Researcher: The target is the IrrE N-terminal-like domain-containing protein from Propionibacteriaceae: MNPPNPWAWLRSRPCIDLVWGGLPAGWRGATDGRTIWIAEGLTQRERRSTLAHEITHIELGLLGPQPPVCEERVRVATARWLLPDIEDVVHVLADSTPQDAAVDLWVTDDMLQTRLAHLTDDERDHMRRHVCAAA

The starting binder is this nanobody, numbered sequentially along its chain: QGQLVESGGGLVQPGGSLRLSCADAGDPLDSHDRAWYRQAPGKERELVARILIAGSTFYADFVKGRFTISRDNAKSTLYLQMNSLKPEDTAMYYCARIVPDEDSETYWGQGTRVTVSA

A model of the two together, with the target as the first chain:
């Protein structure tokens, strides 16, 4: 398993600034396309998942305040980017609780839940056939 | 501090076994993903096995079933048990600590040589 690396995406784009903090209370991240803000005090998995979410805003061109349907599109695209191989997700879930699986997959619990809530028909069939008795 | 130190390599006949060790006294083994990589002369470094923070394991297709990655958190030591060794397993073996944060750095040990020869 080779997890995607949103930090490498950011490093390859020196024109985009990363700023820690400067967000309204309760916000984890934001972007205007030139700057990405990430809240202070986040866990490692929260920081990584938040960065990926803001990158997804940039990649989709959905900048500024978004209606809920567009935020949902961003969340789903982010989850699919961070967890691209359903075989890896199934492999980890076979051996662990959902909470431990999110730790091992380097995502927040919410991100893992979003990924599992948005399977293609092929992915759903794959999960049914390939749940293994891994110890 | 923070230096990964591999040991346990050597010369072994085909079909033989070796157990590699990697000490990391400066960082709890379950705080980051740990892995074994290998590099044969003239080839790229490749993943052999990976153990994730909460304990899930992944193996390269070529070594699945013959090698086992494990860790002993109390001894701060990562292991690779290598069984049924083949000449194509001859390589320098490296321990890795993989950090999933802003720096996203892979930290490498010095390596330990494994030679599988009749």
């Amino acid at each position: 398993m080779n997890p995607p690396n949103p930090w490498a995406w950011l490093r390859s784009r020196p024109c985009i600034d990363l700023v820690w903090g400067g967000l309204p209370a309760g916000w984890r991240g934001a972007t205007d396309g030139r700057t990405i803000w990430i809240a202070e005090g986040l866990t490692q998995r929260e920081r990584r998942s938040t960065l990926a979410h803001e990158i997804t805003h940039i990649e989709l061109g959905l900048l500024g305040p978004q209606p809920p349907v567009c935020e949902e599109r961003v969340r789903v695209a982010t989850a699919r980017w961070l967890l691209p191989d359903i075989e890896d997700v199934v492999h980890v879930l076979a051996d662990s609780t959902p909470q431990d699986a999110a730790v091992d997959l380097w995502v927040t619990d919410d991100m893992l839940q979003t990924r599992l809530a948005h399977l293609t028909d092929d992915e759903r069939d794959h999960m049914r056939r390939h749940v293994c008795a891994a110890a | 501090q923070g230096q990964l130190v591999e040991s346990g390599g050597g010369l072994v006949q085909p079909g033989g076994s070796l157990r590699l060790s990697c000490a990391d006294a400066g960082d709890p083994l379950d705080s980051h993903d740990r892995a074994w990589y290998r590099q044969a002369p003239g080839k790229e470094r490749e993943l052999v096995a990976r153990i994730l923070i909460a304990g899930s394991t992944f193996y390269a297709d070529f070594v699945k079933g013959r090698f086992t990655i494990s860790r002993d958190n109390a001894k701060s030591t990562l292991y690779l048990q290598m069984n049924s060794l083949k000449p194509e397993d001859t390589a320098m073996y490296y321990c890795a600590r993989i950090v999933p944060d802003e720096d996203s750095e892979t930290y490498w040990g010095q390596g330990t040589r494994v030679t599988v020869s009749a």

Modeller: Every structure and outcome here is computed rather than measured, so treat each as a plausible guess.

Researcher: The binder's Ala54, in CDR2, rests against target Asp100, and its backbone hydrogen-bonds to target Asp104. Does leucine in place of Ala54 help or hurt?

Modeller: It is predicted to hurt. Leucine keeps those contacts and adds packing against target Val103 and Asp104, but binder Ile53 loses Val103 and binder Ser56 loses its backbone bond to Asp104. The extra bulk probably displaces its neighbours.

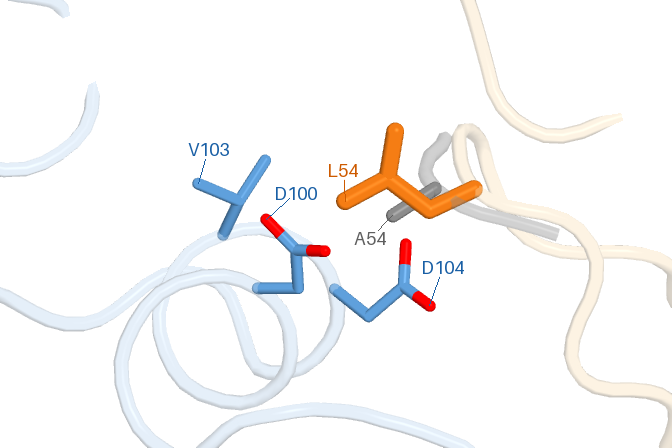
Leucine in place of binder Ala54 near target Asp100, Val103 and Asp104, with the old side chain gray, the new one orange and target residues blue. The close-ups each come from a single predicted structure, whose polar contacts are dashed; the text counts only contacts that most of the models share.

Researcher: In CDR3, Asp101 forms a salt bridge with target Arg47. In which direction does phenylalanine in place of Asp101 push binding?

Modeller: Steeply downward, by prediction. The nanobody can no longer be placed reliably, perhaps because a hydrophobic ring cannot replace a carboxylate beside that arginine.

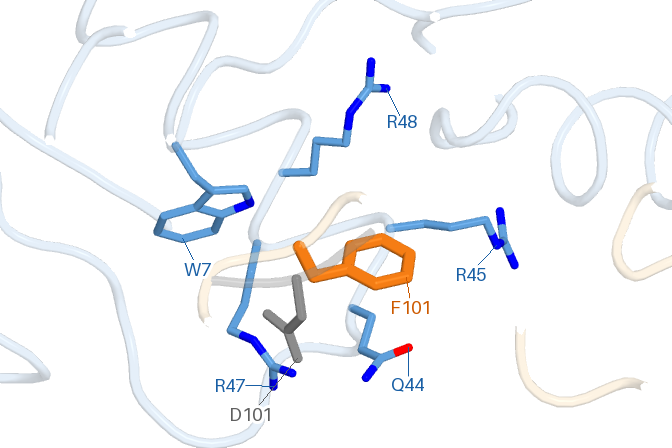
Phenylalanine in place of binder Asp101, near target Gln44, Arg45, Arg47 and Arg48.

Researcher: Give a verdict on glutamine in place of the same salt-bridging Asp101: tighter, looser or the same?

Modeller: Much looser, as modelled, again with no dependable binding arrangement. Glutamine is polar but neutral, which suggests that this design needs the negative charge.

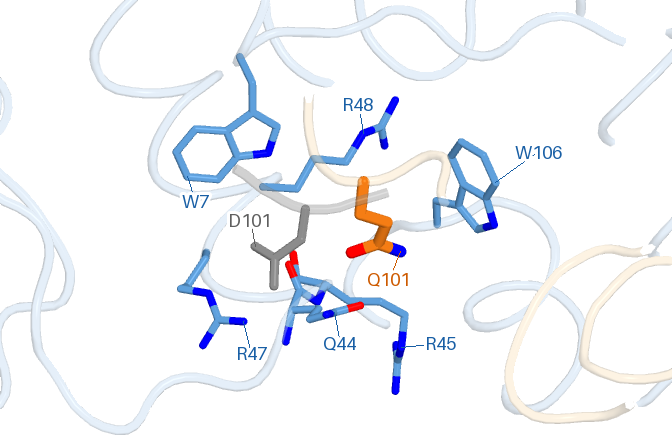
Glutamine in place of binder Asp101, near target Trp7, Gln44 and Arg47.

Researcher: Ile53 in CDR2 leans on target Val103 and bonds through its backbone to target Asp104. Where does arginine in place of Ile53 land relative to the baseline, our best design so far?

Modeller: Far below it in the predictions. Its placement is too uncertain to give contacts, but a long, charged side chain probably suits the valine's hydrophobic surface poorly.

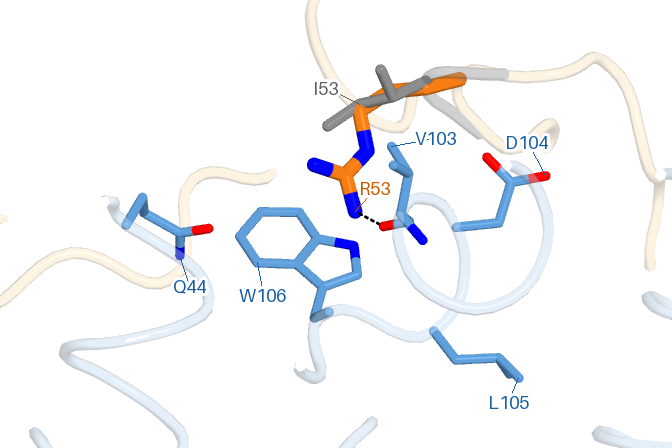
Arginine in place of binder Ile53, near target Val103, Asp104 and Trp106.

Researcher: Next door, Leu52 touches target Met1 and Asp104. Does valine in place of Leu52 help or hurt?

Modeller: It is expected to hurt badly. No trustworthy complex emerges, so contacts cannot explain it, though the shorter, beta-branched valine may fail to fill leucine's space.

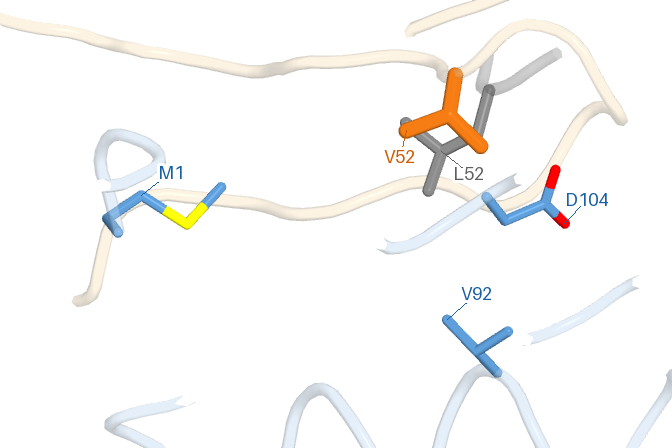
Valine in place of binder Leu52, near target Met1, Val92 and Asp104.

Researcher: Asp33 in CDR1 lies against target Trp106. Which way does tyrosine in place of Asp33 move binding?

Modeller: Upward, as computed, and this becomes the baseline. Tyrosine meets target Pro3 and hydrogen-bonds to the backbone of target Asp104. Binder Ile53 picks up Trp106, while binder Arg50, Leu52 and Ile98 each give up some packing. The ring's reach and its hydroxyl plausibly outweigh those losses.

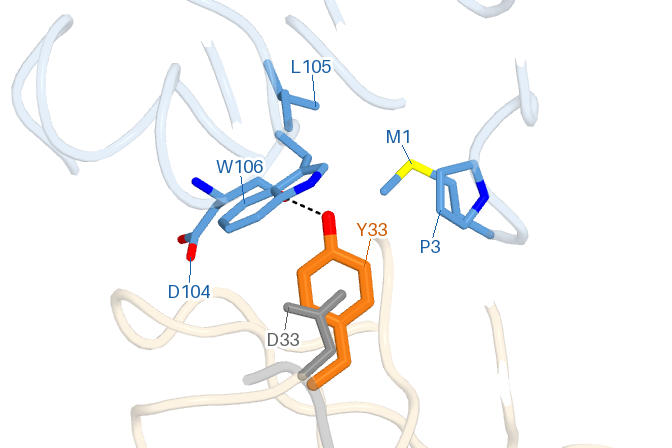
Tyrosine in place of binder Asp33, near target Pro3, Asp104 and Trp106.

Researcher: Arg50 in CDR2 touches target Met1 and hydrogen-bonds to its backbone and to target Asn2. Is binding tighter, looser or the same with phenylalanine in place of Arg50?

Modeller: Looser, by prediction. The ring still touches Met1, but both hydrogen bonds go. Binder Leu52 regains Met1 and binder Gly55 adds a backbone bond to target Asp104, apparently too little compensation.

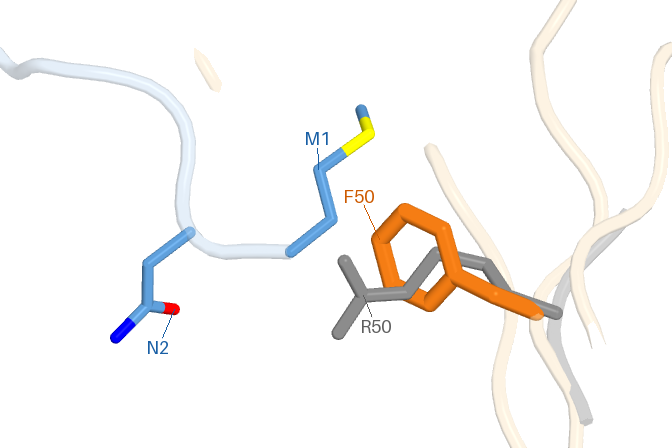
Phenylalanine in place of binder Arg50, beside target Met1 and Asn2.

Researcher: This step puts lysine in place of Tyr33 and methionine in place of the binder's Ser104. The tyrosine engages target Pro3 and Asp104, while the serine, in CDR3, has no stable partner. Where does the pair land?

Modeller: Far below the baseline, as modelled. Lysine only grazes Pro3, and methionine only brushes target Asn5. Losing tyrosine's contacts is a likely cause, but the two mutations cannot be separated.

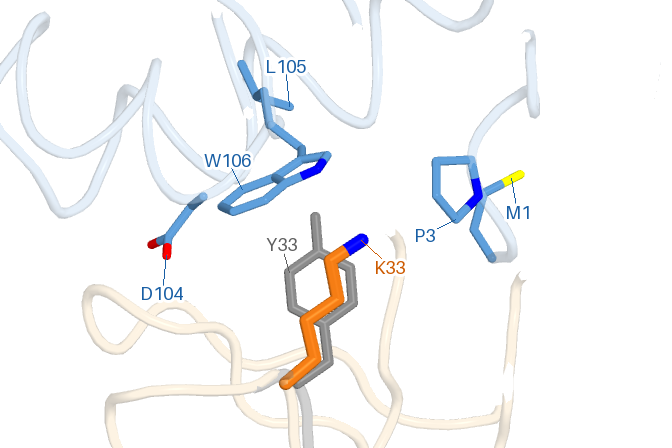
Lysine in place of binder Tyr33, near target Met1, Pro3 and Asp104.

Researcher: Back to binder Arg50, with its bonds to target Met1 and Asn2. Does glutamine in place of Arg50 help or hurt?

Modeller: It is predicted to help greatly, and it joins Tyr33 in the baseline. Glutamine keeps the bond to Met1's backbone. Elsewhere in the binder, Tyr33 gains packing with Met1, Gly55 a backbone bond to target Asp104, and Glu102 a salt bridge with target Arg47. A smaller, neutral donor may let the loops settle while supplying a bond that phenylalanine cannot.

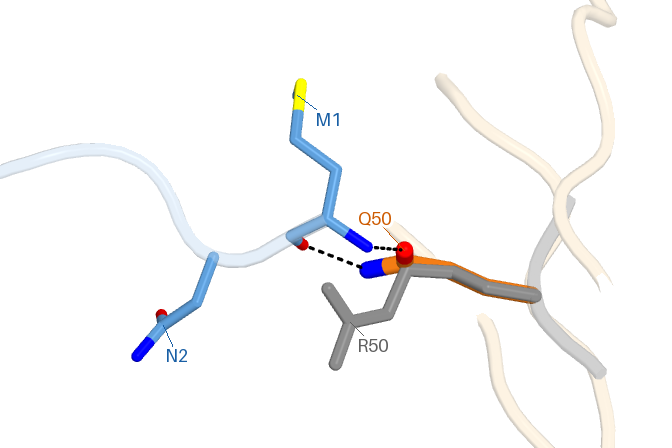
Glutamine in place of binder Arg50, beside target Met1 and Asn2.

Researcher: Binder Tyr33 now contacts target Met1, Pro3 and Asp104, while binder Asp101 touches and hydrogen-bonds to target Gln44. In which direction do alanine in place of Tyr33 and glutamate in place of Asp101 together push binding?

Modeller: Downward, in the predictions. Glutamate still touches Gln44 and forms a salt bridge with target Arg47, but alanine makes no lasting contact, and binder Gly55 loses its bond to Asp104. The missing ring may outweigh the bridge, though neither mutation is isolated.

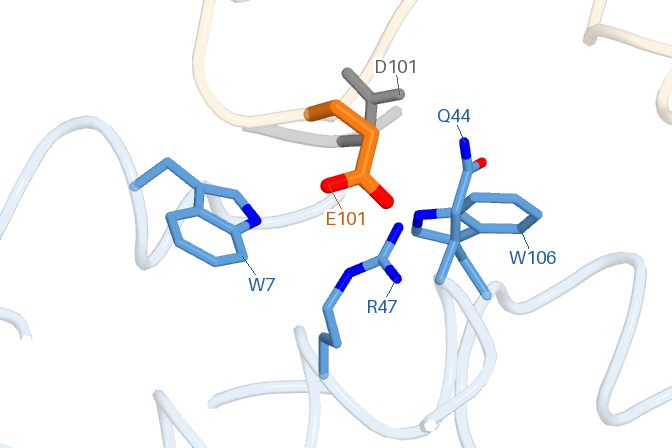
Glutamate in place of binder Asp101, near target Gln44 and Arg47.

Researcher: What is the verdict on histidine in place of Tyr33, which packs against target Met1, Pro3 and Asp104 and bonds to Asp104's backbone?

Modeller: Looser binding is expected. Histidine keeps both contacts with Asp104 but misses Met1 and Pro3, and binder Gly55 again loses its bond. The hydrogen bond at position 33 seems insufficient without the larger ring.

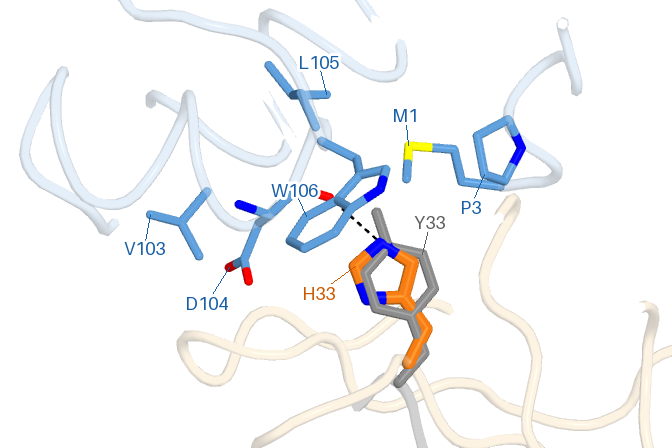
Histidine in place of binder Tyr33, near target Met1, Pro3 and Asp104.

Researcher: Phe58 in CDR2 nestles among target Met1, Asp88, His91 and Val92. Pro100 in CDR3 touches target Trp106 and bonds to it through the backbone. Where does a variant with proline in place of Phe58 and tryptophan in place of Pro100 land?

Modeller: Below the baseline, as computed. Tryptophan keeps the Trp106 contacts and adds target Pro3 and Asn5, but proline merely skims His91. Emptying the phenylalanine's site may cost more than CDR3 gains, although either mutation could contribute.

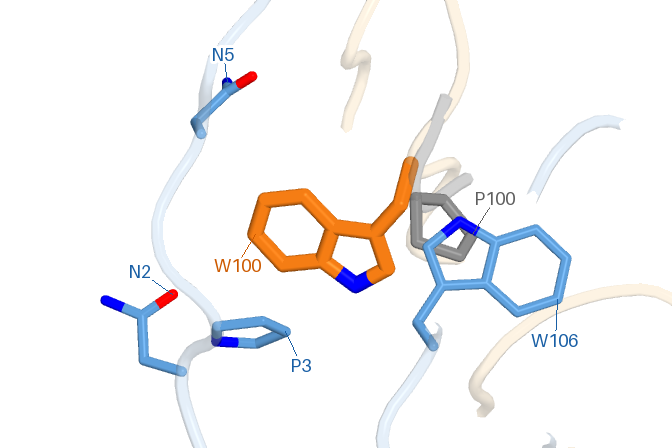
Tryptophan in place of binder Pro100, near target Pro3, Asn5 and Trp106.

Researcher: Binder Leu52 and Ser56 both touch target Asp104. The serine also bonds to it through side chain and backbone, and touches target Val92. Does tyrosine in place of Leu52, with methionine in place of Ser56, help or hurt?

Modeller: The pair is predicted to hurt severely, leaving no credible docked arrangement. Two larger residues may crowd Asp104, and serine's hydroxyl is gone, but the blame cannot be divided.

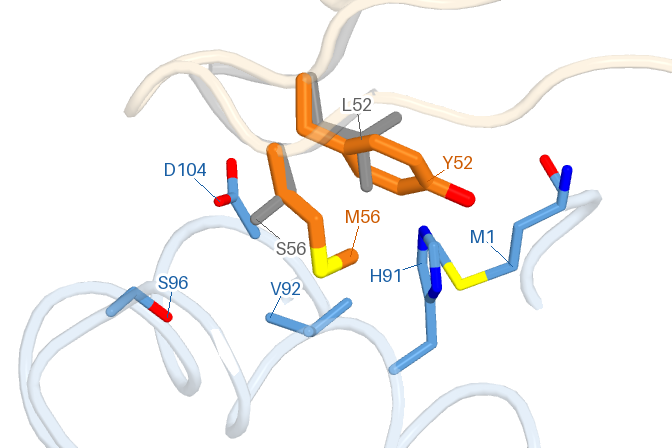
Tyrosine in place of binder Leu52 and methionine in place of Ser56, laid onto the earlier design's pose near target Val92 and Asp104.

Researcher: Binder Glu102 touches target Trp7, bonds through its backbone to target Arg11 and pairs with target Arg47. Which way does binding go with proline in place of Glu102 plus histidine in place of Tyr33, the partner of target Met1, Pro3 and Asp104?

Modeller: Downward, as modelled. Proline keeps Trp7 and Arg11 but loses the salt bridge. Histidine bonds to Asp104's backbone and touches target Trp106, missing Met1 and Pro3, and CDR2 sheds contacts. Histidine alone already fares worse, so proline's share is unclear.

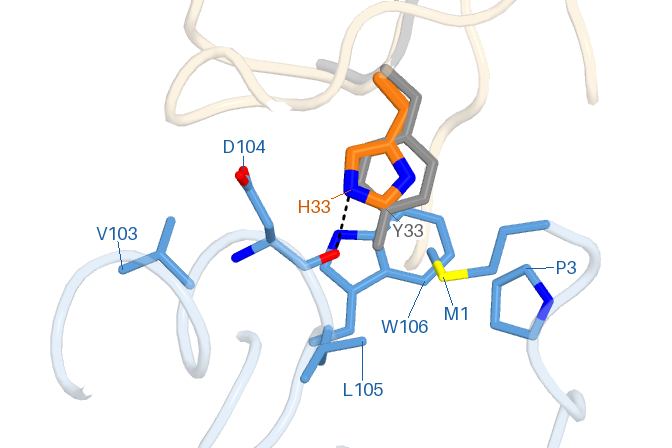
Histidine in place of binder Tyr33, near target Pro3, Asp104 and Trp106.

Researcher: Take asparagine in place of Tyr33, starting from those same tyrosine contacts. Tighter, looser or the same?

Modeller: Looser, by prediction. Asparagine finds no consistent partner, although binder Gln50 gains packing with target Met1. It is probably too short to span the gap that tyrosine fills.

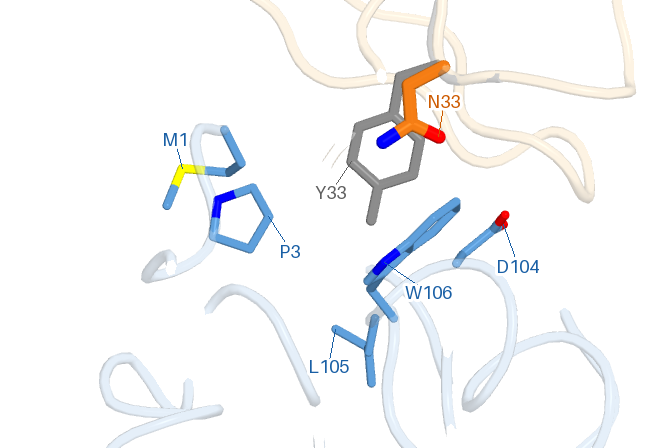
Asparagine in place of binder Tyr33, near target Met1, Pro3 and Asp104.

Researcher: The binder's Ser104 now just brushes target Asn5 and Arg11. Where does glycine in place of Ser104 land?

Modeller: About on par with the baseline in the predictions, so serine stays. Glycine makes no persistent contact, and there was apparently little to lose.

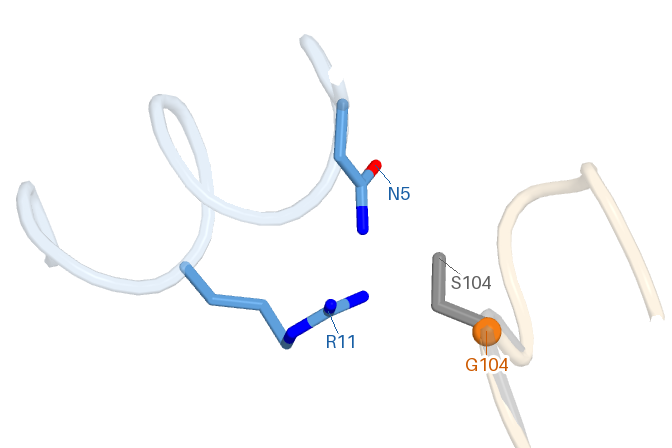
Glycine in place of binder Ser104, near target Asn5 and Arg11.

Researcher: Binder Pro100 engages target Trp106, and binder Glu102 engages target Trp7, Arg11 and Arg47. Does leucine in place of Pro100, with aspartate in place of Glu102, help or hurt?

Modeller: The pair is predicted to help, and both are kept. Leucine packs against Trp106 and target Pro3, and its backbone bonds to Trp7. Aspartate retains Trp7 and the Arg47 bridge, loses the Arg11 bond, and adds packing with target Trp20 and hydrogen bonds to target Gln44. Binder Ser104 also gains Trp7. A less constrained loop with a shorter acid may fit more closely, but neither mutation can claim the credit alone.

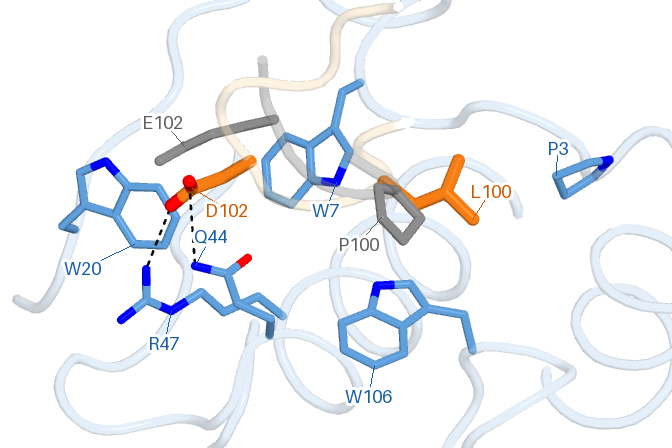
Leucine in place of binder Pro100 and aspartate in place of Glu102, near target Pro3, Trp7, Trp20, Gln44, Arg47 and Trp106.

Researcher: Which design is best overall?

Modeller: The one carrying Tyr33, Gln50, Leu100 and Asp102, which has a confidently modelled interface and is predicted to bind far better than the start: QGQLVESGGGLVQPGGSLRLSCADAGDPLDSHYRAWYRQAPGKERELVAQILIAGSTFYADFVKGRFTISRDNAKSTLYLQMNSLKPEDTAMYYCARIVLDDDSETYWGQGTRVTVSA

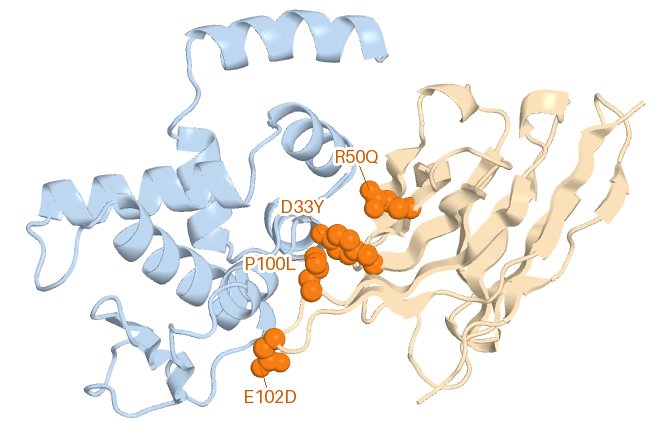
The whole final complex, with the target pale blue, the binder pale orange and the side chains that differ from the start as orange spheres.

Researcher: What does this target want from a binder?

Modeller: The predictions favor a CDR2 fitted closely around target Asp104, with backbone hydrogen bonds from binder residues 53 to 56. That means hydrophobic Leu52 and Ile53, then small Ala54, Gly55 and Ser56, with Phe58 covering the patch around target His91 and Val92. At the target's N-terminus, they favor tyrosine at binder position 33, which both packs and hydrogen-bonds, and a neutral donor, glutamine, at 50.

In CDR3, they favor acids at 101 and 102, near target Gln44 and Arg47, and leucine at 100 against target Pro3 and Trp106, though Leu100 and Asp102 are supported only as a pair. On the binder, they argue against smaller residues at 33, phenylalanine at 50, valine at 52, arginine at 53, added bulk in the CDR2 turn and loss of the charge at 101.